Mutating a nanobody against 5-hydroxyisourate hydrolase

The starting design was a nanobody modelled against 5-hydroxyisourate hydrolase, with all three CDR loops and part of its framework touching the target. All structures and binding effects here came from computation, and none was measured.

Target sequence: MSAARSPITTHVLDVAEGRPAAGVAVRLERAMGGGFAPLASGVTDADGRCSTLLAPDHALEAGVYRISFDVGAYQTGFYPSVSIDFRVEATDEHYHVPLLLSPYGYSTYRGS

Starting nanobody: EVQLAESGGGLVEPGGSLRLSCAASGRLYRVLAAGWGRQAPGKQRELVATIYFNGSTDYVDSVKGRFTISRDNAKNTVYLQMNSLKPEDTAVYYCNAIFEESEDDYTFSWGQGTQVTVSS

Folding the sequences together gives this model.
């Protein structure tokens, strides 16, 4: 394990340029009361990571989370933004939700 | 280090077909995404097709219905089948791939390129 990090992290990978995507604005939200409440925000670093969204000792709650990426500011392409909803059930696990990004498509998966 | 080698380029008539191959060698990890980009003289490189780890594919609109990306995991090879070729498809075609090495570790690789020329 590297240094202490957020229990929810992401990595933006630029498929078109074959490199990490630096400078992408990221927002993290949690589903509450029929909508999503903001929890954190950040910007991807030189390695395309946003490892410090939440404090390392943040107590996760079970529920649905939304991570959003301002990809329109990063690239010229079809998508102005990308939002991914994912479920947190085990609150003592780390959740890595990376974005594989191209101008005309994207993919995500639960990373490690 | 992972190395990518493209092959299958050449000269073809308009309306013709070519199949590009991109073979990976070296220390290989799980492939998260692989794709083909192209660069015409004086233009910036554009990504034309991508295949992701789950098998889903994306294409730029100008090649939809004409180009098909696929992969053969046993051979560590990604293919681009190019049909109904047009002079506008003339470019150097580069493959790229993103490999997942370990937790939050990724490797990015590009090939050296293969020339595709579509002319009568």
């Amino acid at each position: 394990m590297s240094a202490a990090r957020s229990p929810i992290t992401t990595h933006v990978l630029d498929v078109a340029e074959g490199r990490p995507a630096a400078g992408v604005a990221v927002r993290l939200e949690r589903a509450m009361g029929g909508g999503f409440a903001p929890l954190a925000s950040g910007v991807t670093d030189a390695d395309g990571r946003c490892s410090t969204l939440l404090a390392p000792d943040h107590a996760l709650e079970a529920g649905v989370y939304r991570i959003s990426f301002d990809v329109g500011a990063y690239q010229t392409g079809f998508y102005p933004s990308v939002s991914i909803d994912f479920r947190v059930e085990a609150t003592d696990e780390h959740y890595h939700v990376p974005l594989l990004l191209s101008p005309y498509g994207y993919s995500t998966y639960r990373g490690s | 280090e992972v190395q990518l080698a493209e092959s299958g380029g050449g000269l073809v008539e308009p309306g013709g077909s070519l199949r590009l191959s991109c073979a990976a060698s070296g220390r290989l990890y799980r492939v998260l995404a692989a794709g083909w980009g192209r660069q015409a003289p004086g233009k910036q490189r554009e990504l034309v097709a991508t295949i992701y780890f789950n098998g889903s594919t994306d294409y730029v609109d100008s090649v939809k219905g004409r180009f098909t990306i696929s992969r053969d995991n046993a051979k560590n090879t990604v293919y681009l089948q190019m049909n109904s070729l047009k002079p506008e498809d003339t470019a150097v075609y580069y493959c790229n791939a993103i490999f997942e090495e370990s937790e939050d570790d990724y490797t990015f690789s590009w090939g050296q390129g293969t020339q595709v020329t579509v002319s009568s």

Residues are numbered sequentially along each chain, not by an antibody scheme, and mutations always refer to the nanobody. Its CDR3 laid I98, Y106 and F108 around target L13, while its D104 paired with target R5 and R49. Nanobody L32, Y52 and F53 gathered on target L100, and framework residues L47 and V60 met target Y104. Each variant was built on the working design, the best so far, and compared with it.

1. F108Y was predicted to strengthen binding. This CDR3 ring kept its packing against target L13, G18, R19 and P20, and the added hydroxyl made a hydrogen bond to target H11. Tyrosine probably suited the site by offering a polar partner without sacrificing aromatic surface. The mutation entered the working design.

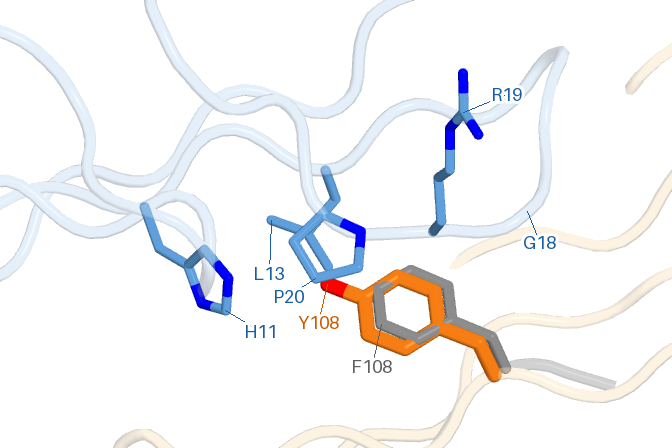
F108Y beside target H11, L13 and P20, with the old side chain gray, the new one orange and target residues blue. Throughout, dashed lines are the polar contacts of just the one model drawn; some don't hold up in repeat predictions, and the text doesn't count them.

2. L32G+E100T+Y106W scored far below the working design and had no reliable pose. Nanobody L32 had rested on target L100 and Y109, and E100 had only grazed Y109. Nanobody Y106 had packed on target H11 and L13 and hydrogen-bonded to H96 and Y109. Losing the leucine side chain or exchanging that phenol for a bulkier ring could each have been costly.

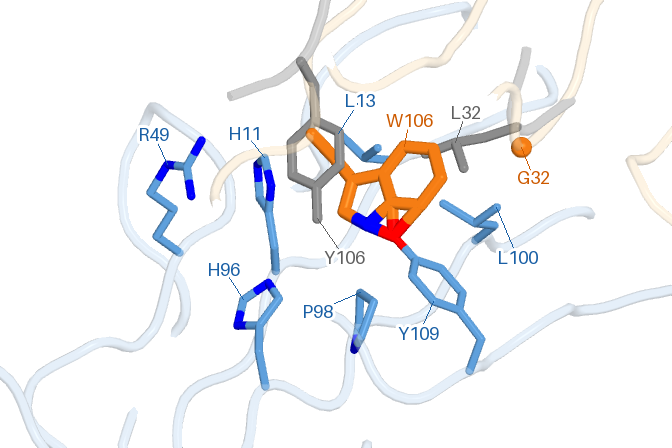
Y106W and L32G with target H11, H96, L100 and Y109.

3. With T50M+D58Y+Y106L, predicted binding weakened sharply, and the complex could not be modelled with confidence. Two CDR2 side chains grew, one beside target V15 and one beside target Y104 and G105. Leucine at nanobody position 106 also lacked the hydroxyl needed for the old hydrogen bonds, but the three effects could not be separated.

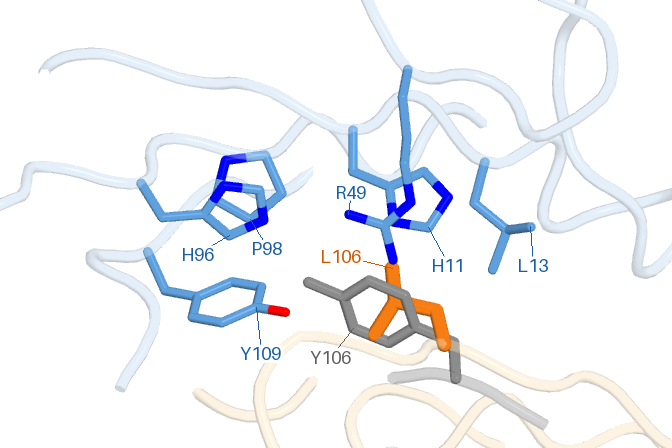
Y106L among target H11, L13, H96 and Y109.

4. Y59D+Y106W+Y108L also scored far lower, leaving the pose uncertain. Nanobody Y59 had hardly reached target Y104, whereas both CDR3 tyrosines had packed on target L13 and made hydrogen bonds nearby. Replacing those two together seemed the likelier source of the loss.

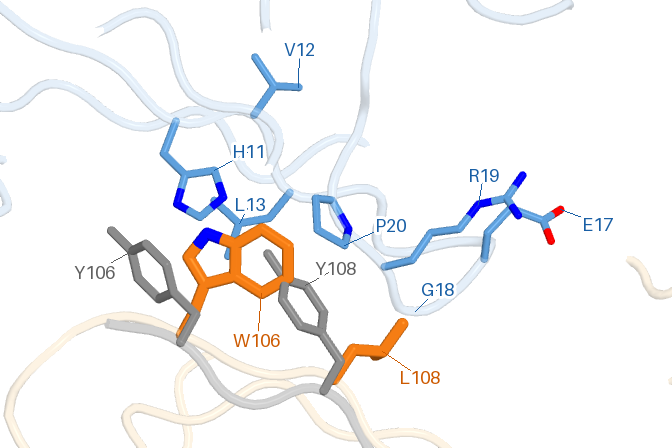
Y106W and Y108L, overlaid on the earlier design's pose, near target H11, L13 and P20.

5. R30I+E103P+Y108F scored about level with the working design and was not kept. Nanobody position 30 lost a faint contact with target Y109, and proline at 103 stayed on target S112 without the salt bridge to target R5. Phenylalanine at 108 kept the packing but lost the bond to target H11, while nanobody T50 gained one to target S102. These changes may have offset each other.

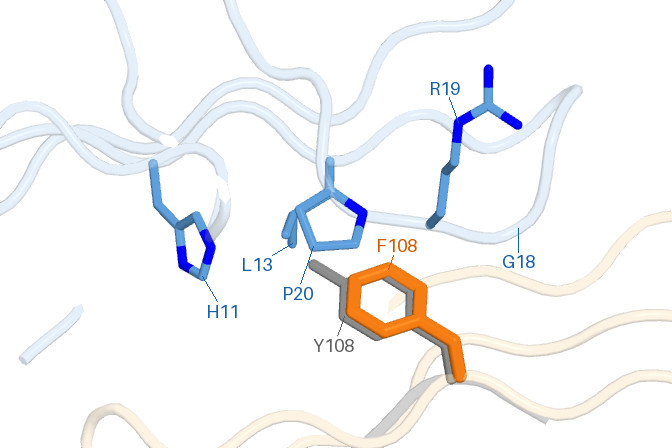
Y108F against target H11, L13, G18, R19 and P20.

6. L32W+I98N+D105N was predicted to weaken binding greatly, and no dependable pose emerged. Nanobody I98 had covered target L13 and V15, a greasy patch poorly suited to asparagine, and tryptophan may have crowded target L100 and Y109. Nanobody D105 had been only marginally in touch with target R49.

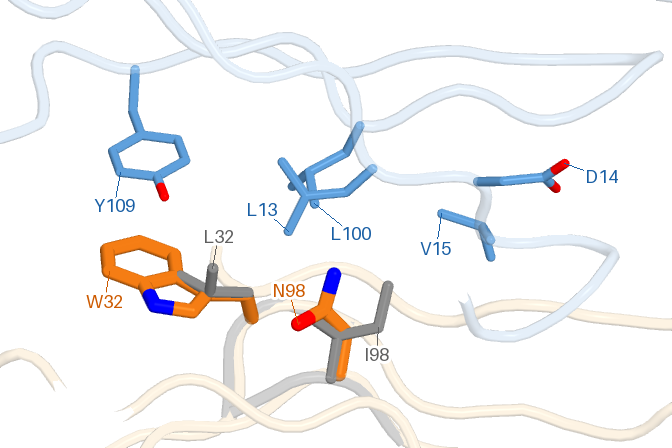
L32W and I98N, overlaid on the earlier design's pose, with target L13, V15, L100 and Y109.

7. Y52F+Y59N+Y108L fell far below the working design, with no clear placement on the target. In CDR2, Y52 had packed on target L100, Y106 and S107, and Y59 had been peripheral. Leucine at 108 removed the flat ring lying along target G18 to P20, a plausible cost that this combination did not isolate.

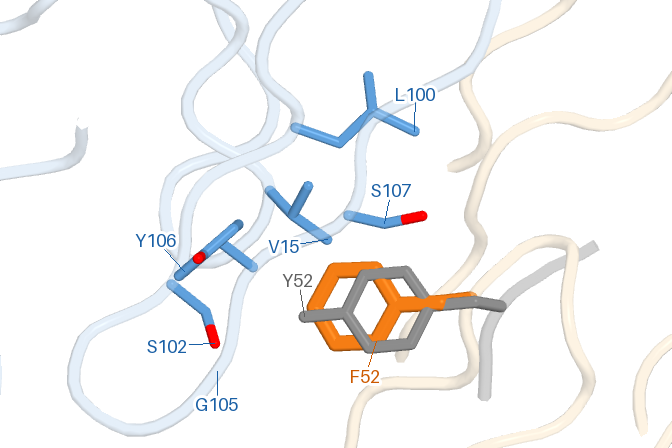
Y52F near target L100, G105, Y106 and S107.

8. For D58N+N96Y+E103H, the prediction was much weaker binding and an unresolved pose. Nanobody D58 had lain on target Y104 and G105, and E103 had paired with target R5. Nanobody N96 had hydrogen-bonded to the backbone of target V15, a short-range job that a long tyrosine would probably struggle to take over.

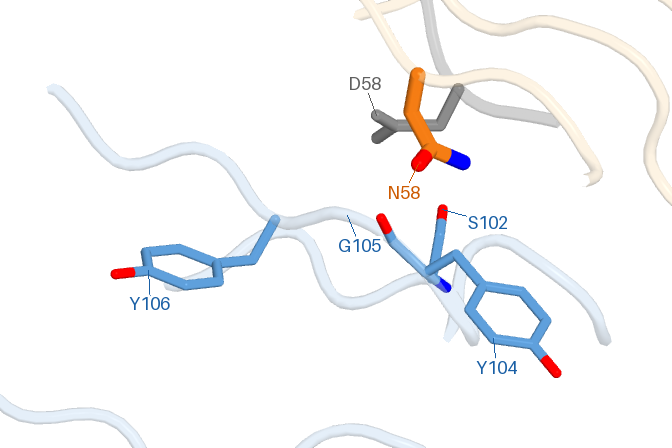
D58N beside target S102, Y104 and G105.

9. R30F+L32M+F53W scored below the working design. Phenylalanine at 30 found no lasting contact, and methionine preserved the leucine's packing on target L100 and Y109. Tryptophan at 53 kept target Y109 but lost L100, and nanobody Y52 came away from target Y106. The larger ring may have fitted this hydrophobic cluster less well.

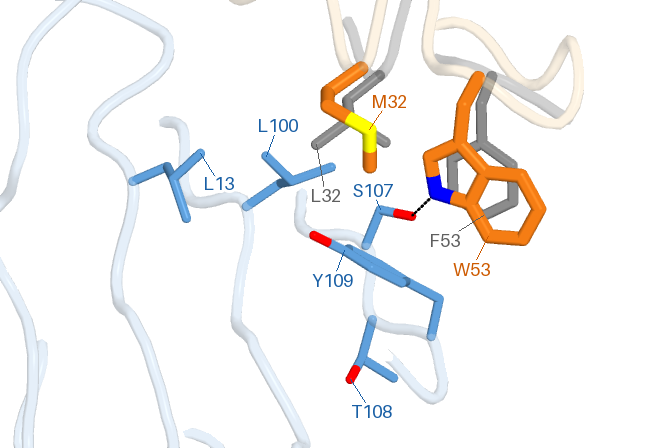
F53W and L32M with target L100, T108 and Y109.

10. Y52F alone was predicted to weaken binding. The ring still met target L100, Y106 and S107 and added G105, so its own contacts did not explain the drop. Elsewhere, nanobody L47 traded target V15 for P103, and D58 gained a backbone hydrogen bond from target Y104, but V60 left that tyrosine and D104 lost its bond to target H96. The cost may have lain in this wider shift.

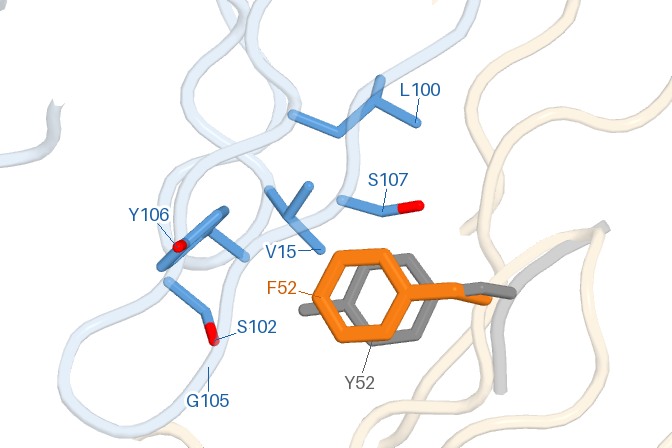
Y52F with target V15, L100, G105, Y106 and S107.

11. L32I+F53Y+Y108G scored far lower, and the model could not settle on a pose. The first two mutations altered the shape and polarity of side chains on target L100 and Y109. Glycine removed the entire side chain covering target L13 and G18 to P20, chemically the most drastic of the three changes.

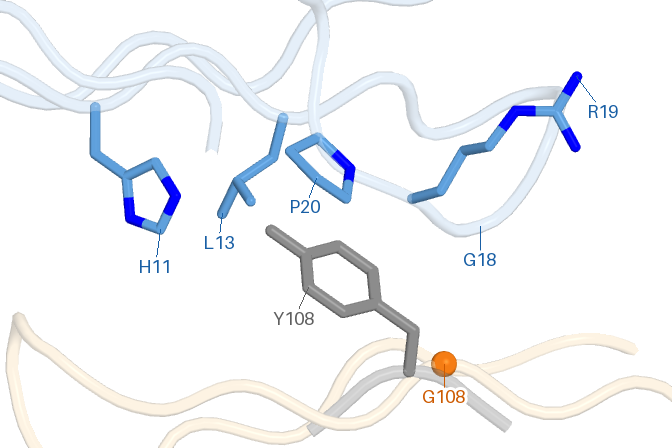
Y108G at target H11, L13, G18, R19 and P20.

12. A33L+Y52N+Y106H brought a large predicted weakening, again without a trustworthy pose. Leucine added bulk where alanine had just brushed target V15, and asparagine took an aromatic ring off target L100. Histidine at nanobody position 106 was perhaps too short for tyrosine's bonds to target H96 and Y109.

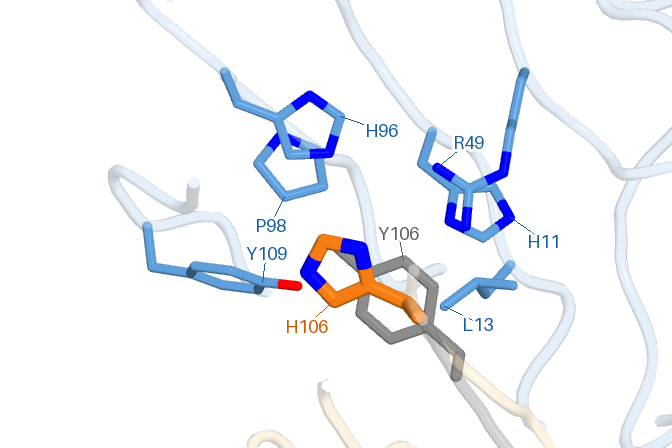
Y106H near target H11, L13, H96 and Y109.

13. D104E left predicted binding essentially unchanged and was not carried forward. The longer CDR3 acid exchanged a salt bridge with target R49 for one with R5, and a hydrogen bond to target H96 for bonds to T9 and H94. Its backbone bond to R49 and packing on H96 survived, though two CDR2 contacts lapsed. This polar patch seemed to offer alternative partners for either acid.

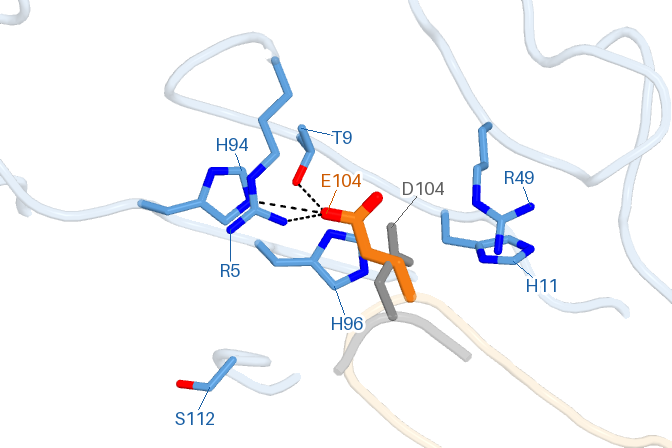
D104E among target R5, T9, R49, H94 and H96.

14. Y52F+F99Y+E101I scored far below the working design and yielded no convincing pose. Neither F99 nor E101 in CDR3 had held a steady target contact, so the contacts did not explain why this fared worse than Y52F alone. A change in loop shape was one possibility.

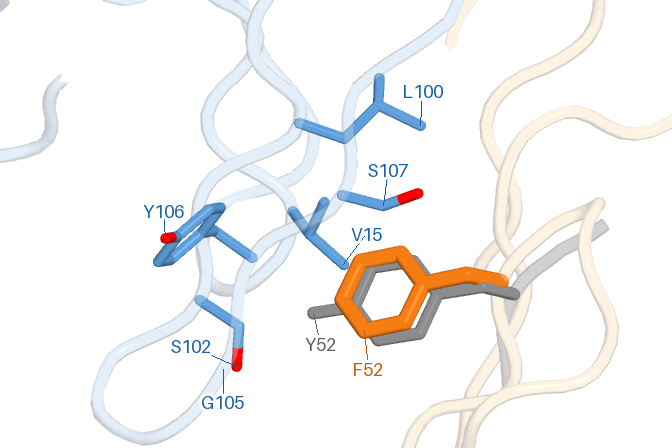
Y52F beside target L100, S102, Y106 and S107.

15. Y52F+D58A+T107I scored above the working design and replaced it. Nanobody F52 packed on target L100, G105, Y106 and S107, alanine at 58 only skimmed target S102, Y104 and G105, and position 107 still made no steady contact. Nanobody D105 gained a salt bridge to target R49, while L47, V60 and E103 each lost a contact. Since Y52F alone had scored lower, its companions evidently mattered, perhaps by removing a charge beside target Y104 or by reshaping CDR3.

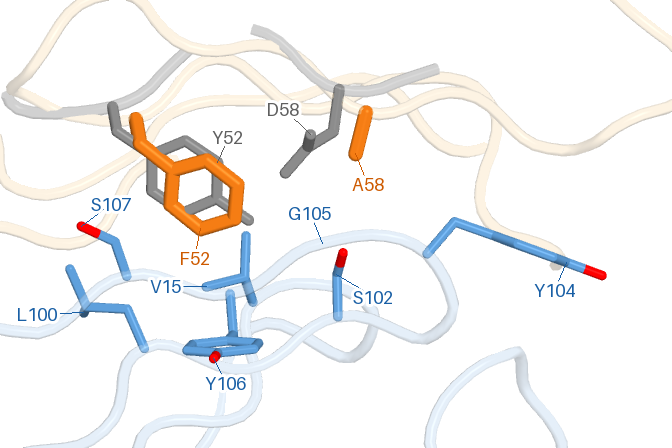
Y52F and D58A with target L100, Y104, G105 and Y106.

16. T50S+F52I+Y106F was predicted to weaken binding severely, with the pose left in doubt. Serine lacked threonine's methyl near target V15, and isoleucine replaced the ring on target L100. Phenylalanine at nanobody position 106 could make neither hydrogen bond to target H96 and Y109, although the hydroxyl's value was not tested alone.

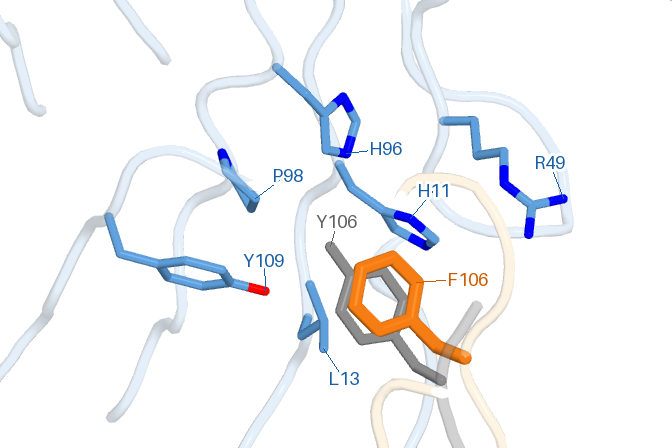
Y106F with target H11, L13, H96 and Y109.

17. I98H by itself scored far below the working design, and no credible pose remained. The CDR3 isoleucine had packed on target L13 and V15. This single mutation suggested that the patch needed a compact, nonpolar partner and accommodated a polar ring poorly.

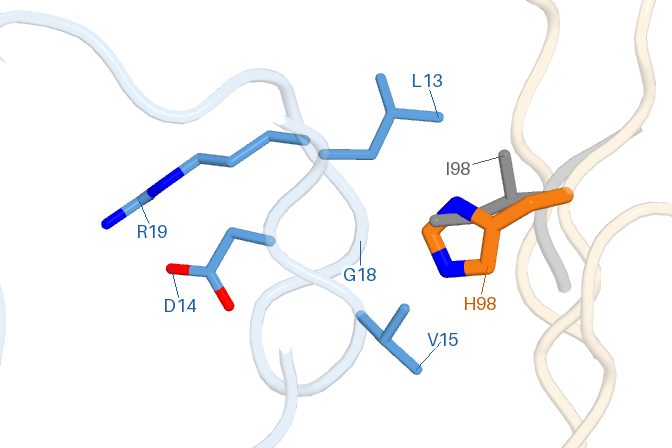
I98H near target L13, D14 and V15.

18. T50I+F53M+Y108Q scored far lower, though a pose was retained. Isoleucine stayed on target V15, but methionine kept only target Y109 and lost L100. Glutamine touched target G18 and bonded to the R19 backbone while giving up L13 and P20. Nanobody N96 and W110 also lost their hold on target V15 and E17, respectively. One new hydrogen bond apparently could not repay these losses.

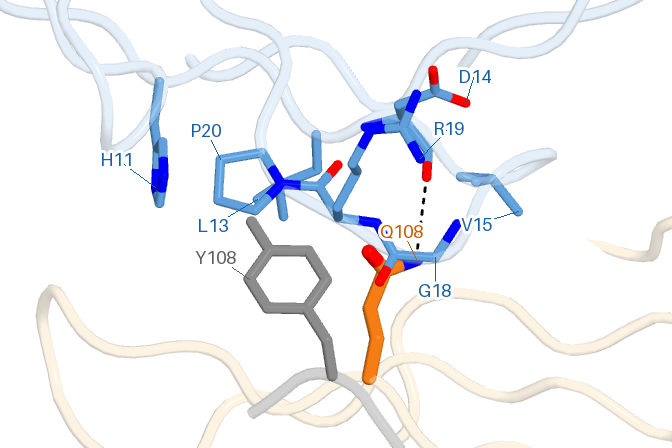
Y108Q beside target L13, G18, R19 and P20.

19. V31N+S56R+S102G was predicted to strengthen binding and became the working design. None of these positions, one in each CDR, touched the target steadily before or after. Nanobody L47 regained target V15, and T50 moved from V15 to pack on and hydrogen-bond with target S102. The benefit was presumably indirect and could not be assigned to one mutation.

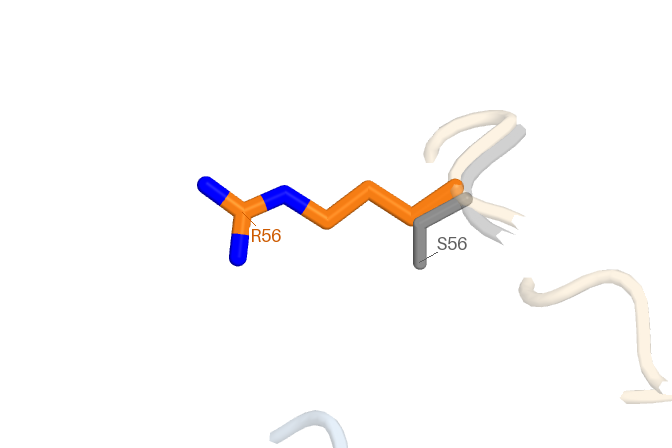
S56R, with no target residue close enough to be drawn.

That last variant was the best overall, carrying V31N+Y52F+S56R+D58A+S102G+T107I+F108Y. It scored far above the starting design, with moderate confidence in its predicted interface.

Final nanobody: EVQLAESGGGLVEPGGSLRLSCAASGRLYRNLAAGWGRQAPGKQRELVATIFFNGRTAYVDSVKGRFTISRDNAKNTVYLQMNSLKPEDTAVYYCNAIFEEGEDDYIYSWGQGTQVTVSS

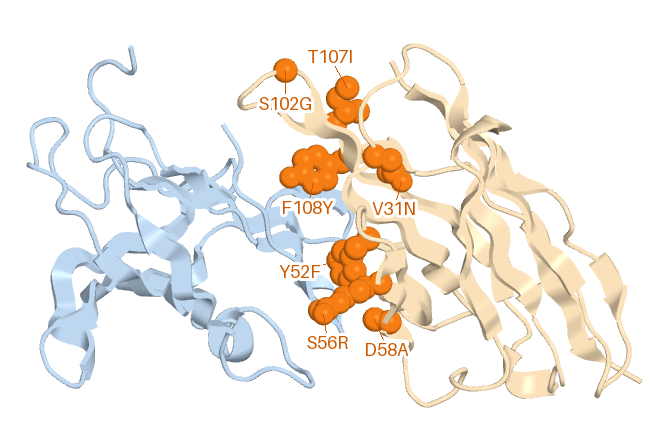
The final complex, with the target pale blue, the nanobody pale orange and side chains that differ from the start as orange spheres.

The predictions favored two well-covered hydrophobic patches. Around target L13 and V15, they favored nonpolar I98 and aromatic rings at nanobody positions 106 and 108. Tyrosine had the edge at 108 when tested alone, although its bond to target H11 was absent from the final model. Around target L100, they favored nanobody L32, F53 and a ring at 52, where phenylalanine came out ahead only alongside other mutations.

Polar groups bordered these patches: nanobody N96 at the target V15 backbone, T50 at target S102, Y106 at target Y109, and acids near target R49, with aspartate or glutamate tolerated at 104. The predictions argued against a polar residue at 98 and against removing the rings at 52, 53 or 108 or replacing nanobody Y106, though only position 98 was tested in isolation for such a change.